Interviewer: The target is the preprotein translocase SecA from Echinimonadaceae, possibly a single domain of it. Everything said here about structure or binding is computed by a model that scores the interface, and none of it has been measured. Residues are numbered straight along each chain.

Target sequence: MKINLCPCGSNLKTKDCCAAIHLSAKLARHPEQLMRARYTAHATKNVAFILASWHPSTRPEDSAAIQQWNDECTWLALNVAQSRKLGSKGLVEFVALYRQGGQLKQHHEVANFKFEKGQWWYVDRTD

Starting nanobody: DVQLVESGGGLVQPGGSLRLSCAASESISGLKIMAWYRQGPGEQRELVAVILSNGRKYYADSVKGRFTISRDNAKNMVYLLMSNLRPEDTAVYYCNRNPSSPWGQGTQVTVSS

Here is the predicted structure of the unmutated complex.
């Protein structure tokens, strides 16, 4: 029987990790869990979750660019460098490794999260 | 921030081998990602190899099977063992933890008969 471990690298089965959060974002009790779920959503082309977990104040108006990027990329690995929760604010630094057009590429981000209305939201990146 | 110094480049014939070294000014044990990049004449810098802190390795298709990345956290070193070198591997090679970090001077590899 094949073990379907979560693409996010948690070593949990997907159904007990990111897929559960895709069904109910409130199950992410820490910003890192939401970030891992958003990575898995990119890797499985679940654009609906990417938008639904985005804080309304920063959410893009349409999904075309996100969908194009997901269609062009094969996601290989996620490494969380650090994650912190301070009250209602969260910070997750990560590197996502992917292949695009035959090239190996990295996406490095320091992502900001906010806890509001009973759940964590992705807000933006630190620049 | 961590300074990275590349070395070990040189002139080599096709089919030859080289080992590049990347010396870090500080401990790399806390760095989750270390990578080698290269930039050929008139080309954009491209990612060649990645090693994660858990030991997983990834390679560009153009070098897979010929190059090996490794790291030695105790010595603050990252290595790239290059074998069966080809003229198209000619480039300046850089190590870095991500493309947003400052770049070193790199080390030139020239593969020519």
């Amino acid at each position: 029987m094949k073990i379907n471990l979560c693409p996010c690298g948690s070593n949990l089965k997907t159904k007990d990790c990111c897929a559960a959060i895709h069904l109910s974002a409130k199950l992410a009790r820490h910003p890192e869990q939401l970030m891992r779920a958003r990575y898995t959503a990119h890797a499985t082309k679940n654009v609906a979750f990417i938008l639904a977990s985005w804080h309304p104040s920063t959410r893009p108006e349409d999904s075309a660019a996100i969908q194009q990027w997901n269609d062009e990329c094969t996601w290989l690995a996620l490494n969380v460098a650090q994650s912190r929760k301070l009250g209602s604010k969260g910070l997750v630094e990560f590197v996502a490794l992917y292949r695009q057009g035959g090239q190996l590429k990295q996406h490095h981000e320091v992502a900001n999260f906010k806890f509001e209305k009973g759940q964590w939201w992705y807000v933006d990146r630190t620049d | 921030d961590v300074q990275l110094v590349e070395s070990g480049g040189g002139l080599v014939q096709p089919g030859g081998s080289l080992r590049l070294s990347c010396a870090a000014s500080e401990s790399i044990s806390g760095l989750k990602i270390m990578a080698w990049y290269r930039q050929g004449p008139g080309e954009q810098r491209e990612l060649v190899a990645v090693i994660l802190s858990n030991g997983r390795k990834y390679y560009a298709d153009s070098v897979k099977g010929r190059f090996t990345i490794s790291r030695d956290n105790a010595k603050n070193m990252v290595y790239l063992l290059m074998s069966n070198l080809r003229p198209e591997d000619t480039a300046v090679y850089y190590c870095n933890r991500n493309p947003s970090s400052p770049w070193g001077q790199g080390t030139q590899v020239t593969v020519s008969s």

Interviewer: The first mutation is Y59->R, in CDR2. What does Y59 do beforehand?

Designer: Its backbone makes an H-bond to the target's R99. The side chain has no listed contact of its own.

The mutant is predicted to bind about as well as the starting design, so Y59 stays. R59 keeps the same backbone H-bond, and the binder's P99 now also rests against the target's H108. The likely reason for the tie is that the contact at position 59 comes from the backbone, which a new side chain need not disturb.

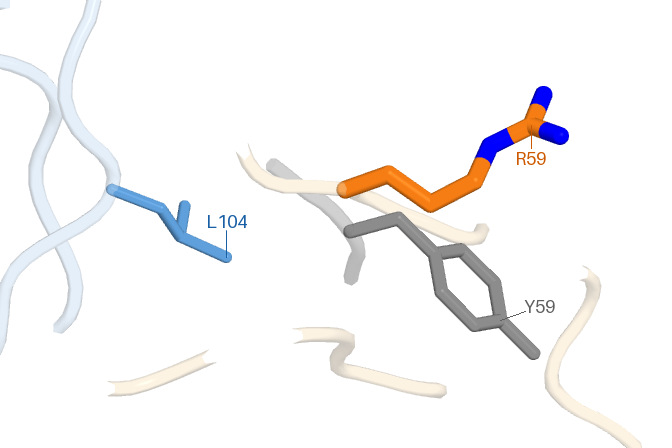
Y59->R near the target's L104, with the old side chain in gray, the new one in orange and target residues in blue. The close-ups each come from a single predicted structure, whose polar contacts are dashed; the text counts only contacts that most of the models share.

Interviewer: Next come two CDR2 mutations together, L52->V and Y58->F. What are they replacing?

Designer: L52 only grazes the target's A77. Y58 does much more, lying against three greasy target residues, L76, L97 and L104.

Predicted binding is essentially unchanged, and the working design keeps L52 and Y58. V52 still grazes A77, and F58 covers the same three leucines. Elsewhere, the binder's K32 comes near the target's R36, a pairing of like charges. Phenylalanine lacks tyrosine's hydroxyl but keeps the aromatic ring, which is probably what matters against leucines.

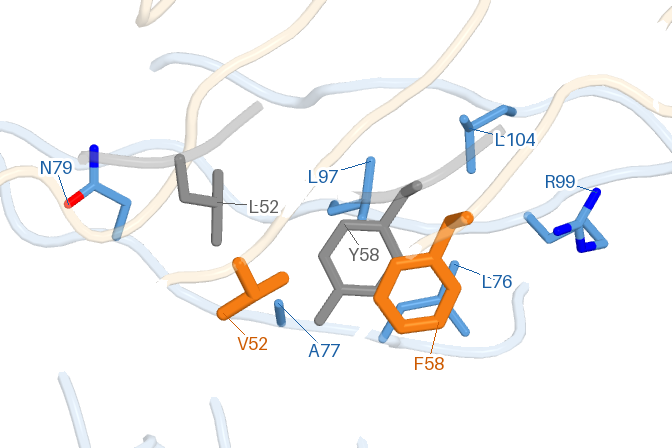
L52->V and Y58->F beside the target's L76, A77, N79, L97, R99 and L104.

Interviewer: Now a triple mutant: L52->E and Y58->D in CDR2, with R97->K in CDR3. What is at stake?

Designer: Mostly Y58 and its packing on the target's L76, L97 and L104. L52 has only its light touch on A77, and R97 a similarly light one on the target's Q106.

This is a far poorer predicted binder, and it is dropped. The model can't settle on a reliable placement for it, so there are no new contacts to interpret. Two acidic side chains facing a greasy patch are a plausible cause, but the three mutations can't be separated.

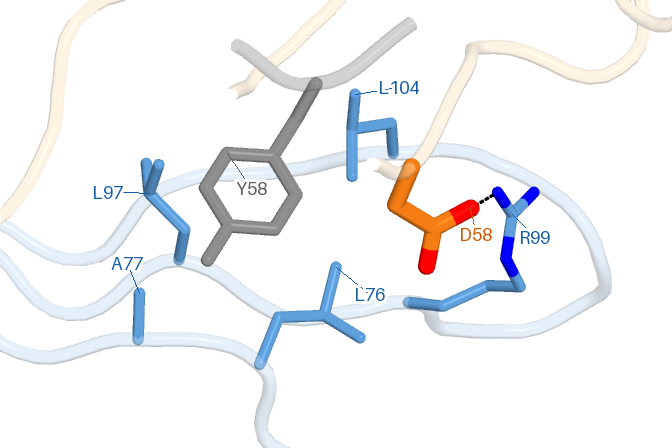
Y58->D at the site of the target's L76, A77, L97, R99 and L104.

Interviewer: A single mutation follows in CDR3, N98->H. What does N98 contribute?

Designer: Very little. It just brushes the target's Q106.

H98 makes the mutant a better predicted binder, and it joins the working design. The new side chain packs on the target's V95 and H108, two residues N98 doesn't reach. Histidine's larger, aromatic ring probably offers more surface to them than asparagine can.

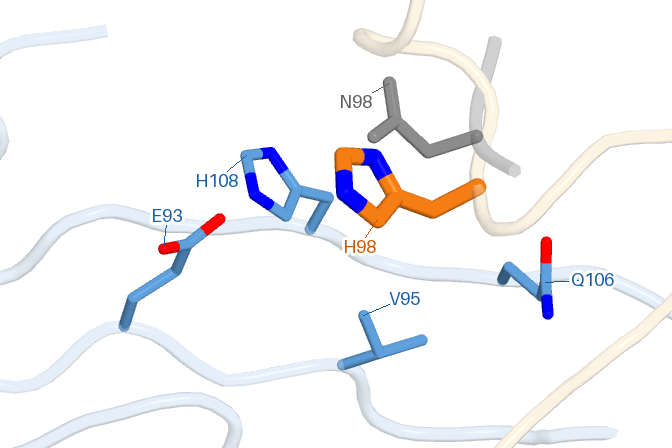
N98->H beside the target's E93, V95, Q106 and H108.

Interviewer: With H98 in place, three mutations arrive together: I33->V and A35->L in CDR1, and Y58->Q in CDR2. What do the old residues touch?

Designer: I33 packs on the target's N79 and V95. A35 barely reaches Q106, and Y58 still covers the three leucines.

Predicted binding weakens badly, so the working design is unchanged. Again the model finds no dependable placement, and the new contacts are unknown. Glutamine is polar and has no ring, so it is a doubtful partner for leucines, but the blame could also lie with L35, V33 or the combination.

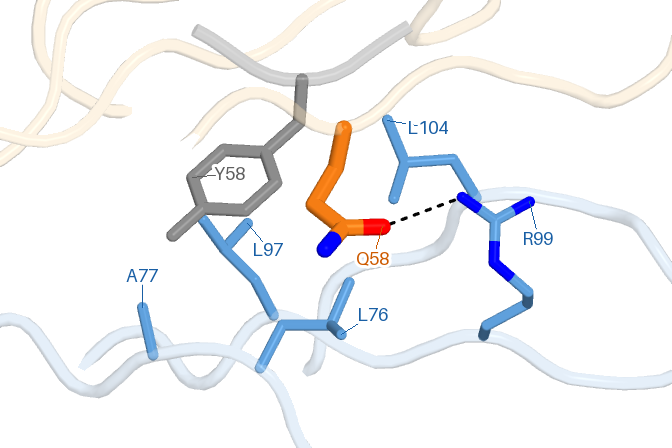
Y58->Q at the site of the target's L76, A77, L97, R99 and L104.

Interviewer: Another triple: Y58->L, H98->N and S100->Y. One of those reverses an earlier change. What do the three residues do before it?

Designer: Y58 packs on the target's L76, L97 and L104, and H98 on V95 and H108. S100, in CDR3, both H-bonds to and packs on H108.

The mutant ranks far below the working design, which keeps all three residues. L58 holds on to L76 and L104 but loses L97. N98 is back to brushing Q106, and Y100 packs on H108 without the H-bond. The binder's D61 gains contact with the target's G102. The combined loss of contacts probably outweighs that gain, with no way to rank the three mutations.

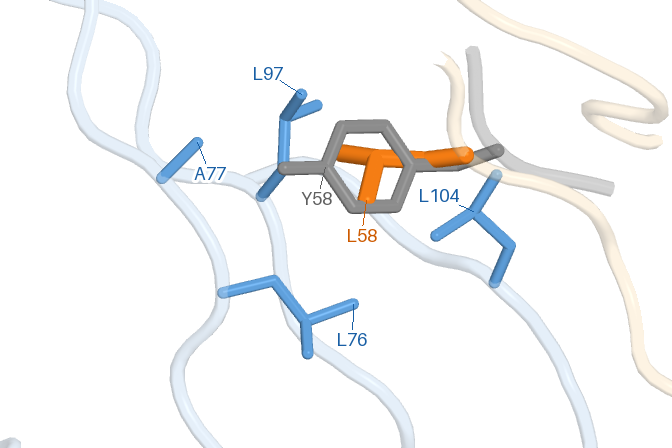
Y58->L beside the target's L76, A77, L97 and L104.

Interviewer: L52->W now comes alone. Is there room for something that large?

Designer: L52 only skims the target's A77, so little contact is given up at the position itself.

The outcome is level, and L52 stays. W52 does find partners, packing on the target's A77, L78 and N79. At the same time, the binder's V50 loses its contact with the target's L97. Perhaps the gain and the loss roughly cancel.

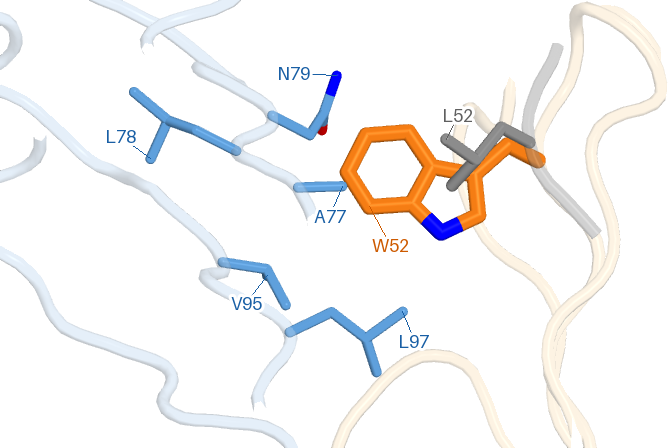
L52->W beside the target's A77, L78, N79, V95 and L97.

Interviewer: Two CDR3 mutations next, R97->Q with P99->A. Which of the old residues matters more at the interface?

Designer: By contact, P99, which packs on the target's Q106. R97 only brushes that same residue.

Neither a gain nor a loss is predicted, so R97 and P99 remain. Q97 touches Q106 as lightly as R97 did, and A99 touches it more lightly than P99. Alanine is smaller than proline, which fits the thinner contact, and the model attaches no clear cost to it in this pair.

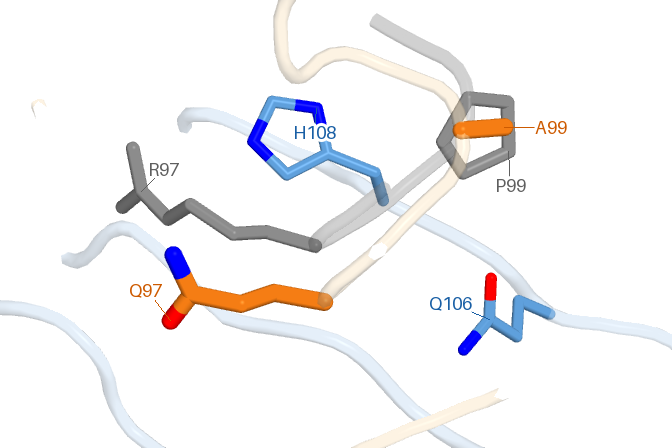
R97->Q and P99->A beside the target's Q106 and H108.

Interviewer: Over to CDR1, where K32->G and I33->S come together. Both new side chains are smaller. What do the old ones hold?

Designer: K32 packs on the target's N79, and I33 packs on N79 and V95.

The pair is predicted to strengthen binding, and both mutations are carried forward. Yet the contacts get thinner: G32 grazes N79, and S33 lightly touches N79, V95 and Q106. The contacts don't explain this improvement, and nothing here shows which mutation is responsible.

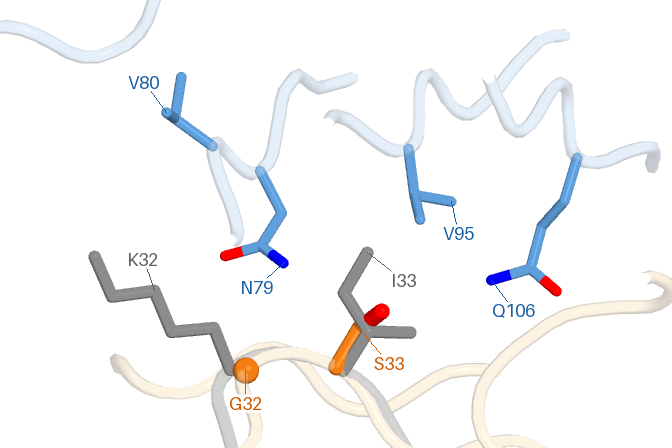
K32->G and I33->S beside the target's N79, V80, V95 and Q106.

Interviewer: Y58->F returns, this time by itself, on a working design with G32, S33 and H98. What does Y58 touch now?

Designer: The target's L76, L97 and L104 as before, plus A77.

There is no meaningful change in predicted binding, and the tyrosine stays. F58 keeps the three leucines and gives up only A77. This isolates the point: the hydroxyl appears dispensable here, presumably because the ring supplies most of the useful contact.

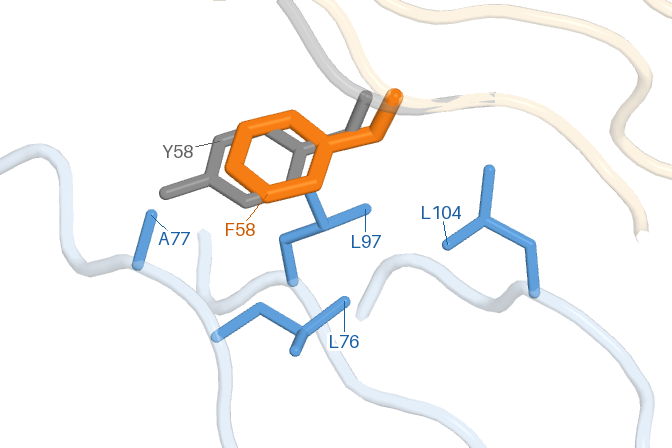
Y58->F beside the target's L76, A77, L97 and L104.

Interviewer: Position 58 again, with Y58->H, joined by G32->S in CDR1. What is there to lose?

Designer: G32 has only a faint contact with the target's N79. Y58 has its full set, L76, A77, L97 and L104.

This mutant is a poorer predicted binder, and neither mutation is kept. S32 actually gains, with an H-bond to N79 and packing against it. H58 still reaches the three leucines but not A77. Histidine is more polar than tyrosine or phenylalanine, which may suit this greasy patch less well, though S32 can't be cleared of blame.

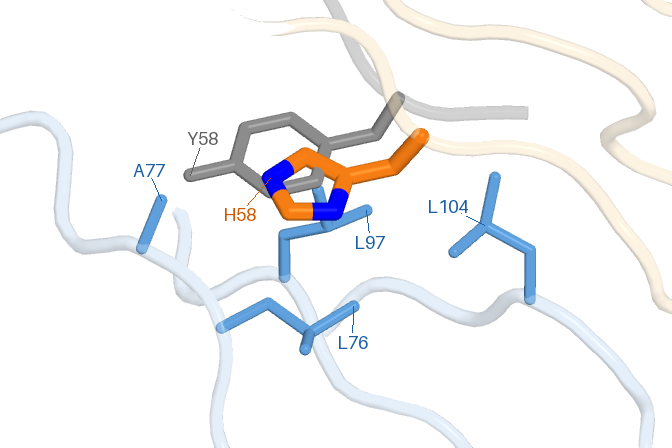
Y58->H beside the target's L76, A77, L97 and L104.

Interviewer: Now Y58->S with H98->V. Two contact residues at once?

Designer: Yes. Y58 packs on the target's L76, A77, L97 and L104, and H98 packs on V95 and H108.

Predicted binding weakens, and the working design stands. The whole binder shifts on the target. S58 H-bonds to R99 but packs on none of the leucines, while V98 packs on V95 and L97. D61 and P99 of the binder pick up contacts with the target's G102 and N79. In exchange, L47 loses K105, V50 loses L97, and S100 loses its H-bond to H108. Serine is probably too small to replace the ring's packing, but V98 changed too.

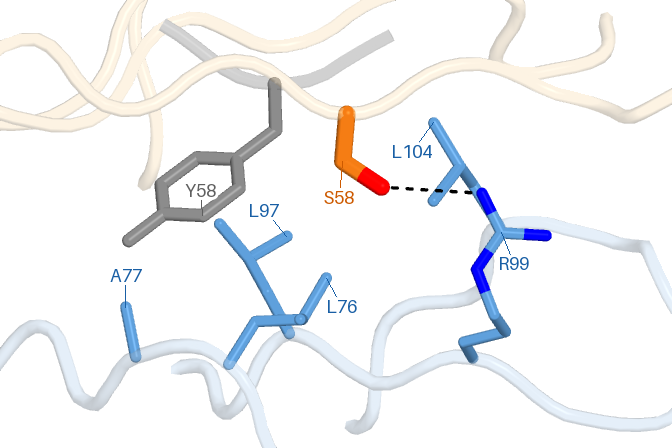
Y58->S beside the target's L76, A77, L97, R99 and L104.

Interviewer: A single CDR3 mutation: P99->Q. What does it put at risk?

Designer: P99's packing on the target's Q106.

The result is a poorer predicted binder, so P99 stays. Q99 has no lasting contact with the target, and the neighbouring S100 loses both its H-bond to H108 and its packing there. Losing contact at two adjacent positions is the likely reason.

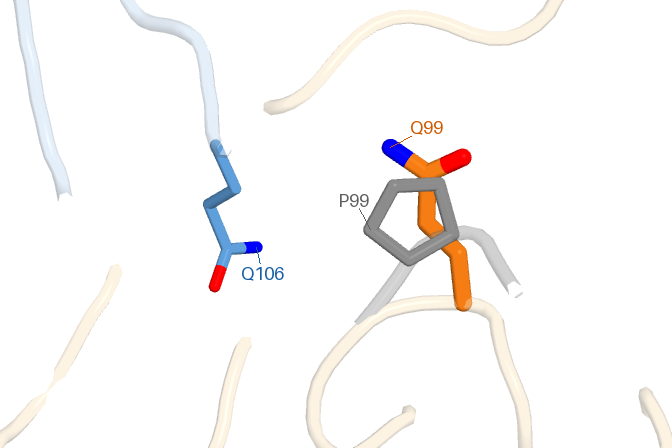
P99->Q beside the target's Q106.

Interviewer: Three together: G32->H, Y59->V and H98->Y. What do the old residues do?

Designer: G32 grazes the target's N79, Y59 gives its backbone H-bond to R99, and H98 packs on V95 and H108.

Predicted binding holds level, and none of the three is adopted. The binder shifts again. H32 has no stable contact, V59 keeps the backbone H-bond, and Y98 packs on L97 and Q106. The binder's D61 gains G102 and P99 gains N79, while L47 loses K105 and S100 loses H108. The new contacts may simply make up for the lost ones.

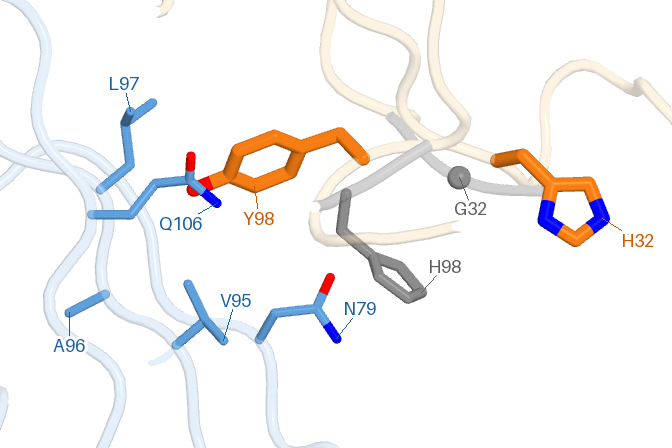
G32->H and H98->Y near the target's N79, V95, A96, L97 and Q106, with the old binder laid onto the new pose.

Interviewer: Y58->D comes back, now with P99->F. What do they replace?

Designer: Y58's packing on the target's L76, A77, L97 and L104, and P99's on Q106.

This pair is predicted to weaken binding, and it is set aside. Here the placement can be read, and it has moved. D58 forms a salt bridge with the target's R99 and still touches L76 and L104. F99 packs on A77, L78, N79, V95 and L97, and its backbone H-bonds to Q106. However, the binder's L47 loses K105 and Q106, and H98 loses V95. A charge among leucines may cost more than the salt bridge returns, but F99 and the shift are entangled with it.

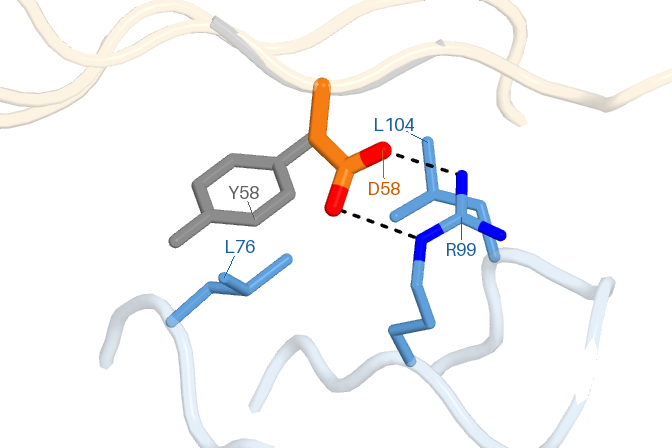
Y58->D near the target's L76, R99 and L104, with the old binder laid onto the new pose.

Interviewer: Another triple: S33->V in CDR1, R56->Q in CDR2 and S100->D in CDR3. What are the old contacts?

Designer: S33 lightly touches the target's N79, V95 and Q106. R56 has no steady contact, and S100 H-bonds to and packs on H108.

This is a better predicted binder, and all three mutations are carried forward. V33 packs on N79 and V95, Q56 still touches nothing steadily, and D100 keeps both contacts with H108. H98 also gains an H-bond to H108. Valine's greasy side chain plausibly suits V95 better than serine's, but the three mutations can't be told apart.

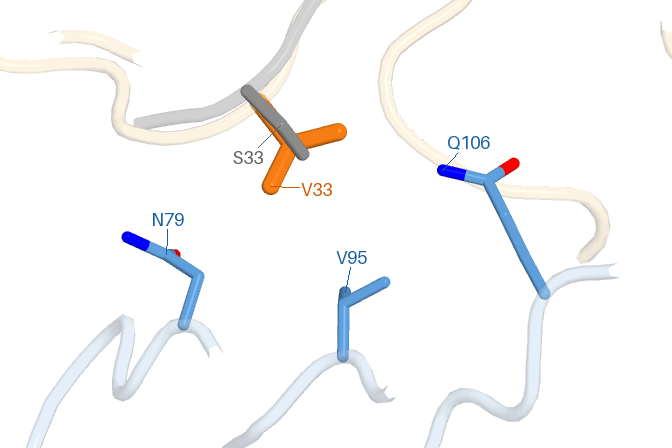
S33->V beside the target's N79, V95 and Q106.

Interviewer: So where does the working design end up?

Designer: This last mutant is the best overall, and a far better predicted binder than the start. It differs by K32->G, I33->V, R56->Q, N98->H and S100->D.

Final nanobody: DVQLVESGGGLVQPGGSLRLSCAASESISGLGVMAWYRQGPGEQRELVAVILSNGQKYYADSVKGRFTISRDNAKNMVYLLMSNLRPEDTAVYYCNRHPDSPWGQGTQVTVSS

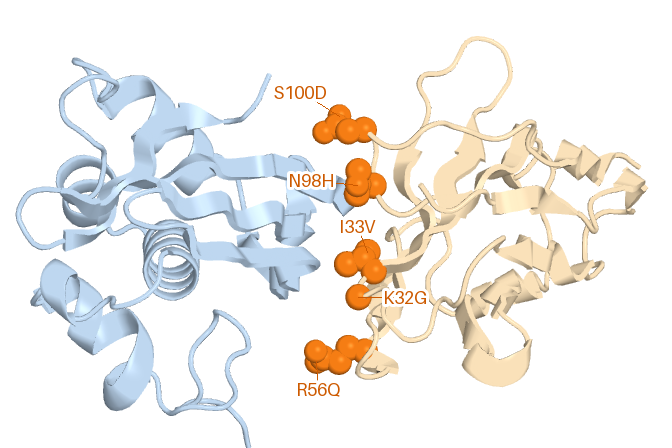
The whole final complex, with the target in pale blue, the binder in pale orange and the side chains that differ from the start as orange spheres.

Interviewer: What does this target want from a binder?

Designer: At position 58, the predictions favor an aromatic side chain against the target's L76, L97 and L104. Tyrosine and phenylalanine are interchangeable there. Leucine, glutamine, histidine, serine and aspartate all appear in weakened mutants, though never alone, so avoiding them is sensible rather than proven.

In CDR3, H98 is the clearest gain, reaching the target's V95 and H108. Tyrosine is tolerated there in a shifted pose. P99 is worth keeping: glutamine alone weakens predicted binding, while alanine passes in a pair. At position 100, serine or aspartate can H-bond to H108, and tyrosine there belongs to a failed triple.

In CDR1, a small residue at 32 and valine at 33 sit in the best design, but their separate effects are unknown. V33 also occurs in a failed triple, so its surroundings may matter.

Position 59 mainly offers its backbone to the target's R99, so its side chain looks flexible. Position 52 accepts valine or tryptophan without benefit. Y37, L47, V50 and D61 were never changed. Their contacts, including D61's salt bridge with R99, argue for keeping them, but their importance is untested.